# Side-chain swaps in a minibinder against a MazG domain protein

The target was the NTP pyrophosphohydrolase MazG putative catalytic core domain-containing protein from *Turicibacter*.

Target sequence: MTTSDSAICRKVVEMFGADLQQMVAIEEIGELLQAISKRARGKDNRDNLAEEIADVEIMLEQLKYIHNCPIEVELWKAKKLDKLKSMVEGVRV

Starting binder sequence: MSPAVALFVYFFRRRLRRARDGEEAEDKIRFTQSTLESEVRENPGNPDIRAAFEEFKRVVAEYRAQ

All structures and changes in binding described here were computed, not measured.

## Candidate 1: Arg14→Lys

In the starting design, the first baseline, Arg14 on binder helix 1 formed salt bridges with the target's Glu28, Glu51, Glu52 and Asp55. With lysine there, the design was predicted to bind better and became the baseline. Lys14 gave up the Glu51 bridge, kept the others and packed against Glu28. Its compact charged tip may fit this acidic cluster better than arginine's broad one.

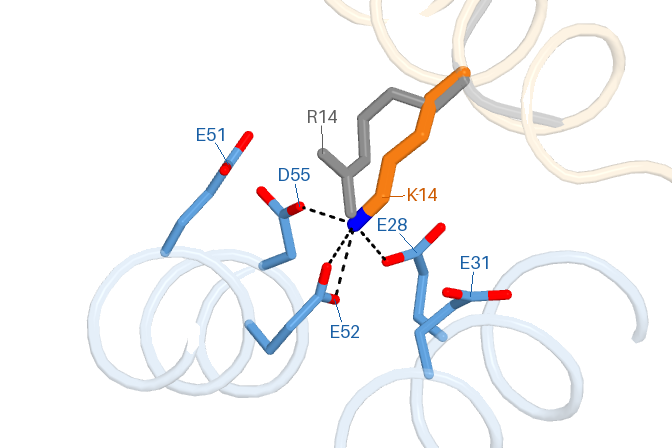
Arg14→Lys, with the old side chain gray, the new one orange, and target Glu28, Glu31, Glu51, Glu52 and Asp55 blue. Each close-up shows one of several predicted models, with close polar atoms joined by dashes; the description keeps to bonds found in a majority of the models.

## Candidate 2: Phe11→His, Thr35→Val, Ile49→Tyr

Phe11 on helix 1 lay against target Val24, Glu28, Asp55, Ile58 and Met59. Thr35 on helix 2 met target Leu20, and Ile49 on helix 3 grazed target Met15.

The candidate scored above the baseline, and all three swaps were kept. His11 held on to Val24 and Glu28 and hydrogen-bonded to Asp55, while Val35 stayed on Leu20. Tyr49 settled against Met15 as binder Asp48 eased away. A polar ring beside acids and better nonpolar packing could each have helped.

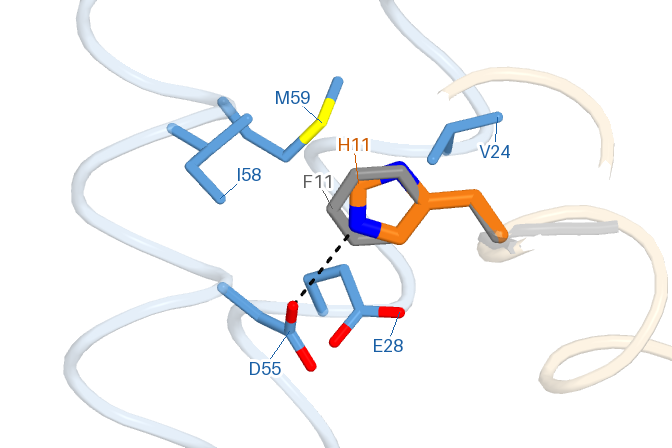
Phe11→His among target Val24, Glu28, Asp55, Ile58 and Met59.

## Candidate 3: Arg18→Ala, Asp48→Pro

Arg18 on helix 1 paired with target Glu31 and Glu52, while Asp48 on helix 3 only brushed target Met15. The calculation disfavored these swaps, and the baseline stood. Ala18 made no salt bridges, and Pro48 remained marginal to the interface. The lost charge is a plausible cause, although proline may also have strained its helix.

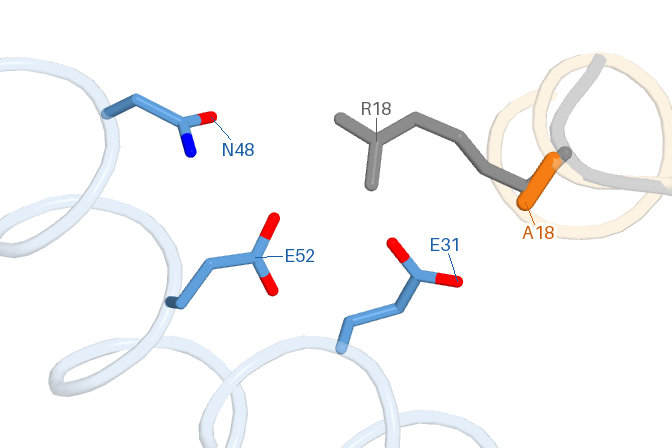
Arg18→Ala near target Glu31, Asn48 and Glu52.

## Candidate 4: His11→Leu, Lys28→Arg

Binder His11 touched target Val24 and Glu28 and hydrogen-bonded to Asp55; Lys28 on helix 2 bridged to target Glu27. This candidate ranked lower and was dropped. Arg28 preserved the bridge, though binder Arg15 stopped packing against Glu27. Leu11 sat loosely and could not hydrogen-bond, suggesting that a branched aliphatic side chain suits this site less well than a flat ring.

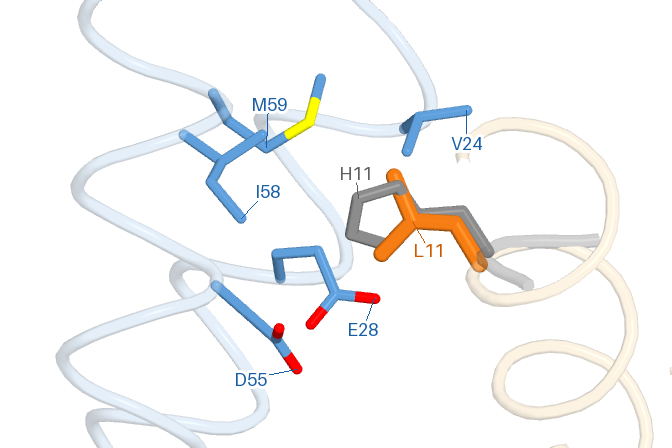
His11→Leu among target Val24, Glu28, Asp55, Ile58 and Met59.

## Candidate 5: Lys14→Ile, Lys28→Arg, Glu39→Ala

Binder Lys14 bridged to target Glu28, Glu52 and Asp55, and binder Lys28 to target Glu27. Glu39 on helix 2 skimmed target Met15.

Predicted binding was far worse, so the baseline stayed. Arg28 kept its bridge and Ala39 made no lasting contact. Ile14 hardly reached the acids, and hydrogen bonds from binder Tyr10 to target Glu51 and binder His11 to target Asp55 disappeared. Removing the cation from the acidic cluster probably did most of the harm.

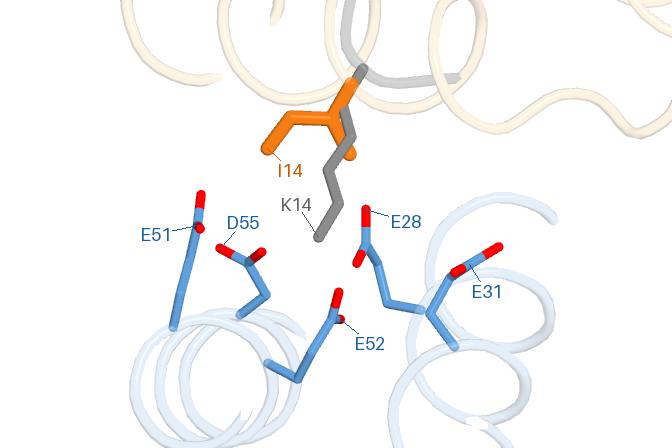
Lys14→Ile facing target Glu28, Glu31, Glu51, Glu52 and Asp55.

## Candidate 6: Tyr10→Leu, Lys28→Asn, Glu39→Tyr

Tyr10 on helix 1 hydrogen-bonded to target Glu51 and Asp55. Binder Lys28 paired with target Glu27, and binder Glu39 lay at the edge of target Met15. By the model, the candidate was far less likely to bind, and it was discarded. No reliable bound arrangement emerged, so new contacts could not be assigned. Losing the hydroxyl at position 10 and the charge at 28 may have removed important anchors.

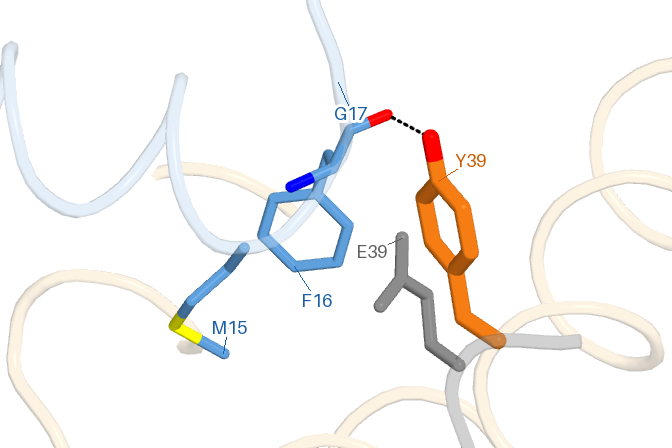
Glu39→Tyr near target Met15, Phe16 and Gly17.

## Candidate 7: Arg18→Lys, Phe31→Tyr

Binder Arg18 bridged to target Glu31 and Glu52, and Phe31 on helix 2 rested on target Leu20. The calculation favored the pair, which entered the baseline. Lys18 kept only the Glu31 bridge, while Tyr31 covered target Met23 as well as Leu20. Broader packing with the positive charge preserved could explain the gain, but neither swap was tried alone.

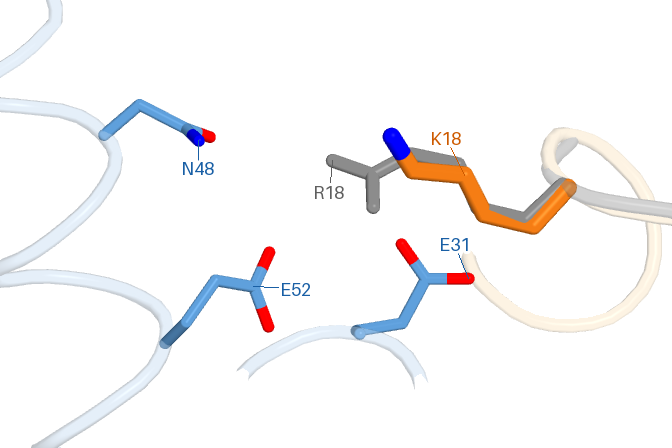
Arg18→Lys beside target Glu31, Asn48 and Glu52.

## Candidate 8: Phe8→Tyr

Phe8 on helix 1 nestled against target Phe16 and Leu20. The tyrosine version scored far below the baseline and was not kept. Tyr8 retained Phe16 but lost Leu20, a change that hardly explains so large a drop. The added hydroxyl may have been costly to bury in nonpolar surroundings.

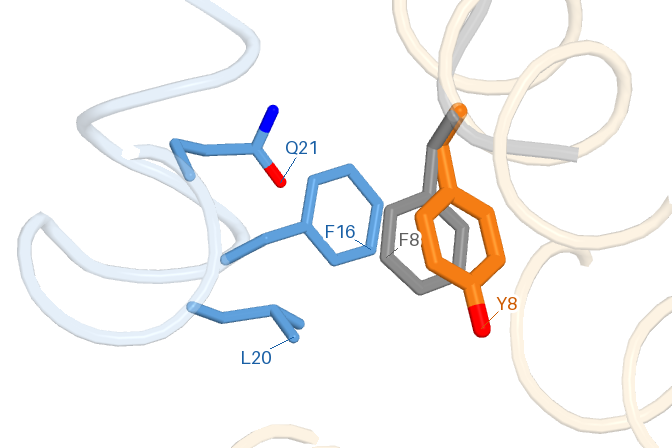
Phe8→Tyr beside target Phe16, Leu20 and Gln21.

## Candidate 9: Val35→Asn, Glu39→Lys

On helix 2, Val35 contacted target Leu20 and Glu39 grazed target Met15. The candidate ranked about level with the baseline, which was retained. Asn35 still met Leu20, while Lys39 lay against Met15 and hydrogen-bonded to the backbone of target Glu14. These additions may have been worth little, or been offset by placing a polar amide against leucine.

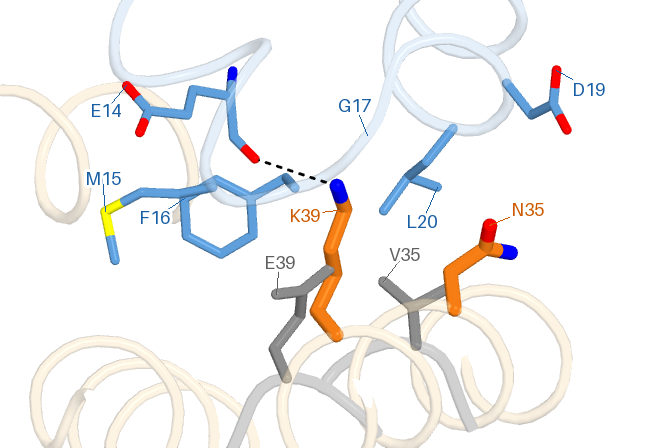
Glu39→Lys and Val35→Asn near target Glu14, Met15, Phe16 and Leu20.

## Candidate 10: Arg50→Gln

Arg50 on helix 3 had no persistent contact with the target. Predicted binding was essentially unchanged by glutamine, and the baseline kept arginine. Gln50 found no partner either, so this position probably contributes little to the interface.

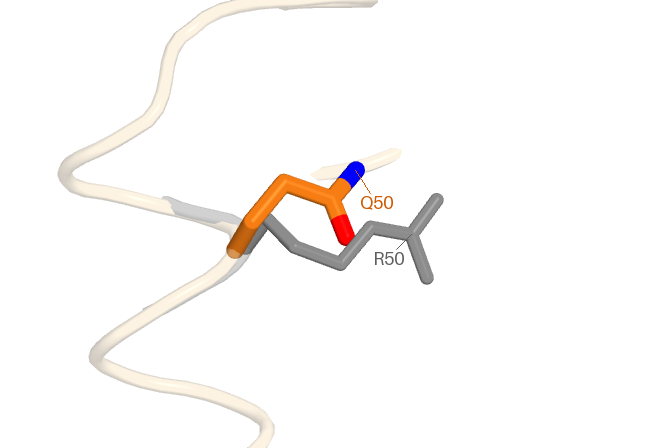
Arg50→Gln, with no target residue near enough to be drawn.

## Candidate 11: Phe8→Ser, Tyr10→Arg, Lys18→Tyr

Along helix 1, Phe8 touched target Phe16 and Leu20, Tyr10 bonded to target Glu51 and Asp55, and Lys18 paired with target Glu31. The calculation strongly disfavored this combination, and it was set aside. The binder could not be placed with confidence. Disturbing nonpolar packing, hydrogen bonds and a salt bridge together probably left too little to hold the helix on the target.

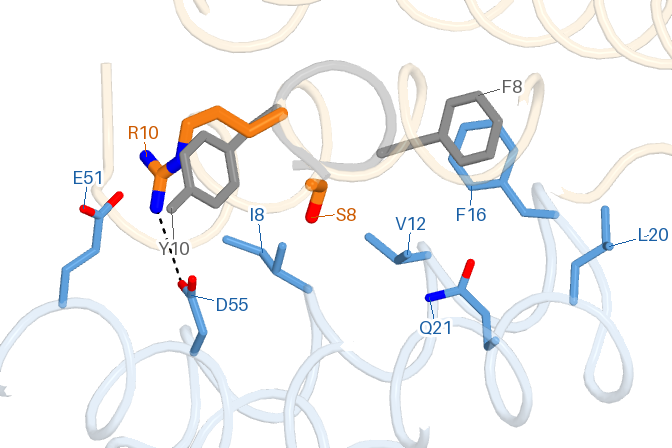
Tyr10→Arg and Phe8→Ser with target residues including Phe16, Leu20, Glu51 and Asp55.

## Candidate 12: His11→Phe, Leu36→Val, Tyr49→Leu

Binder His11 hydrogen-bonded to target Asp55, Leu36 on helix 2 leaned on target Phe16, and Tyr49 on helix 3 covered target Met15. The candidate scored about the same as the baseline and was not adopted.

Val36 and Leu49 kept those partners, and binder Asp48 gained a bridge to target Lys11. Phe11 traded the hydrogen bond for packing that extended to target Ile58 and Met59. Either ring therefore seems workable, though the accompanying swaps could have masked a difference.

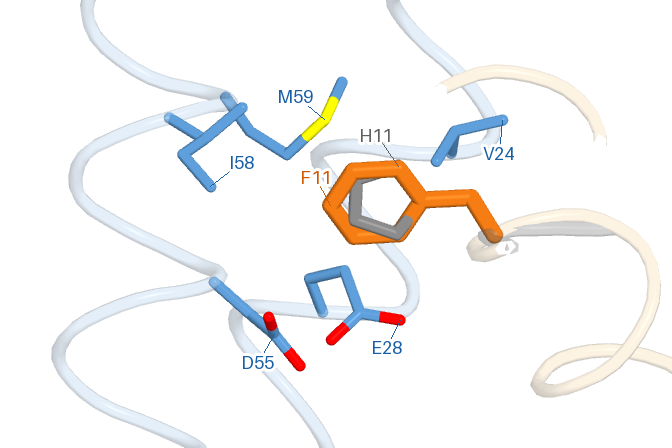
His11→Phe among target Val24, Glu28, Asp55, Ile58 and Met59.

## Candidate 13: Phe8→Val, Tyr10→Lys, Val35→Leu

Binder Phe8 lay on target Phe16 and shared target Leu20 with binder Val35, while binder Tyr10 bonded to target Glu51 and Asp55. This candidate ranked far lower, leaving the baseline in place. Its modelled position was too uncertain to interpret. As in candidate 11, both aromatic rings were gone, and a positive charge at position 10 apparently could not compensate.

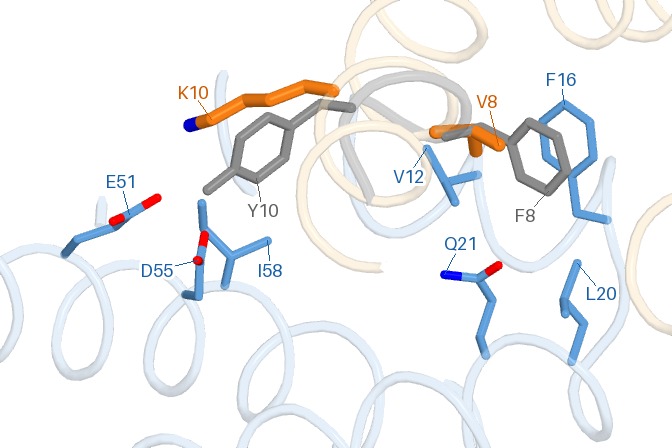
Phe8→Val and Tyr10→Lys with target residues including Phe16, Leu20, Glu51 and Asp55.

## Candidate 14: Lys14→Gly, Glu39→Phe

Binder Lys14 engaged target Glu28, Glu52 and Asp55, whereas binder Glu39 scarcely reached target Met15. The design was predicted to bind far worse and was dropped. Phe39 found target Phe16, but Gly14 made no stable contact, and the same neighboring hydrogen bonds vanished as in candidate 5. This again suggests a need for positive charge at position 14, though glycine may also have loosened the helix.

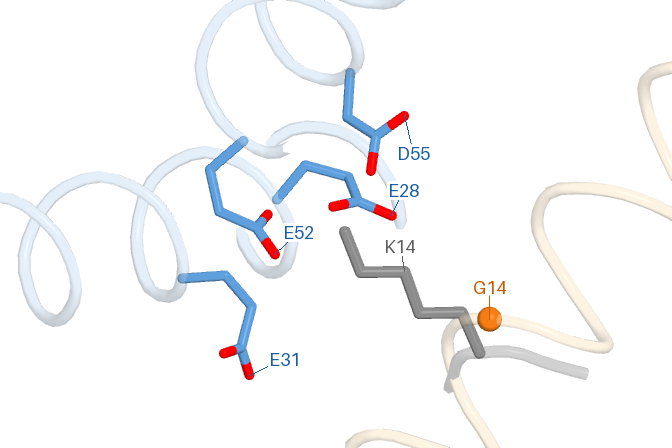
Lys14→Gly facing target Glu28, Glu31, Glu52 and Asp55.

## Candidate 15: Asp27→Gly, Leu36→Val, Glu39→Ala

On helix 2, Asp27 had no regular target partner, Leu36 touched target Phe16, and Glu39 brushed target Met15. By the model, this candidate was more likely to bind, and it became the baseline.

The new residues behaved much like the old. Binder Val35 gained contact with Phe16, while binder Phe8 lost target Leu20. These shifts do not clearly explain the gain; removing two negative charges may have eased repulsion from the acidic target surface.

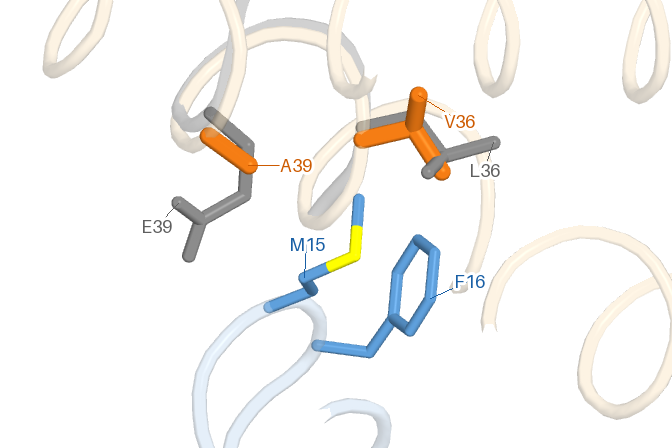
Leu36→Val and Glu39→Ala beside target Met15 and Phe16.

## Candidate 16: Ala4→Thr, Arg15→Met, Lys18→Glu

On helix 1, Ala4 touched target Lys11, Arg15 lay on target Val24 and bridged to Glu27, and Lys18 paired with target Glu31. The candidate scored far below the baseline and was discarded.

Thr4 added packing against target Val12 and Met15, but the salt bridges were lost. Glu18 sat near target Glu31 and Glu52, and binder Glu24 near target Glu27. Lost attraction and new repulsion probably outweighed the extra packing.

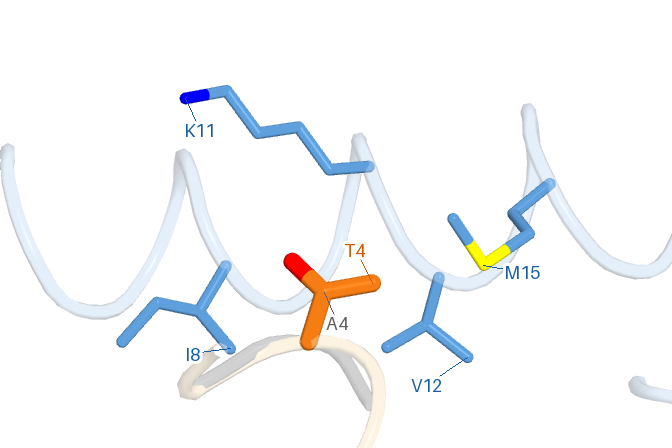
Ala4→Thr near target Ile8, Lys11, Val12 and Met15.

## The final design

Candidate 15 was the best overall, ranking far higher than the start, with a confidently predicted interface. It carried Phe11→His, Arg14→Lys, Arg18→Lys, Asp27→Gly, Phe31→Tyr, Thr35→Val, Leu36→Val, Glu39→Ala and Ile49→Tyr.

Final sequence: MSPAVALFVYHFRKRLRKARDGEEAEGKIRYTQSVVESAVRENPGNPDYRAAFEEFKRVVAEYRAQ

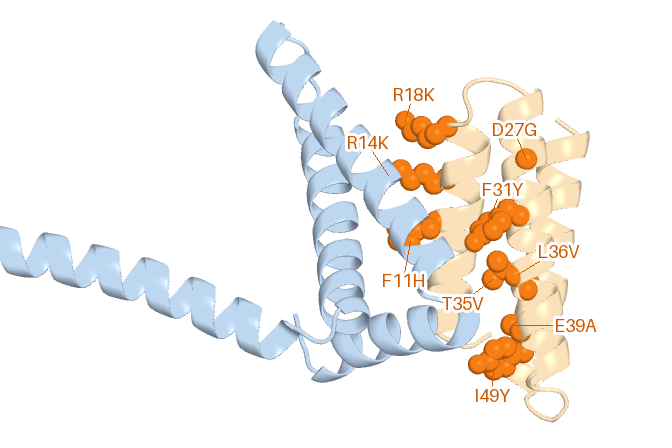
The final complex, with the target pale blue, the binder pale orange and side chains that differ from the start as orange spheres.

## What this target wants from a binder

The predictions favor positive charge facing the target's Glu27, Glu28, Glu31, Glu52 and Asp55, supplied by binder positions 14, 15, 18 and 28. The evidence is clearest at 14, where lysine outranked arginine in a single swap. Beside these charges, they favor binder Tyr10, hydrogen-bonding to target Glu51 and Asp55, and a histidine or phenylalanine ring at 11.

Against the target's nonpolar Met15, Phe16, Leu20 and Met23, the predictions favor phenylalanine at binder position 8, supported by aromatic or aliphatic side chains at 31, 35, 36 and 49. Binder positions 39 and 50 appear more tolerant.

The calculations argue directly against tyrosine at 8. With less certainty, because the swaps came in groups, they also argue against smaller residues at 8, replacing Tyr10, leucine at 11, and removing or reversing the positive charges that face the target's acids.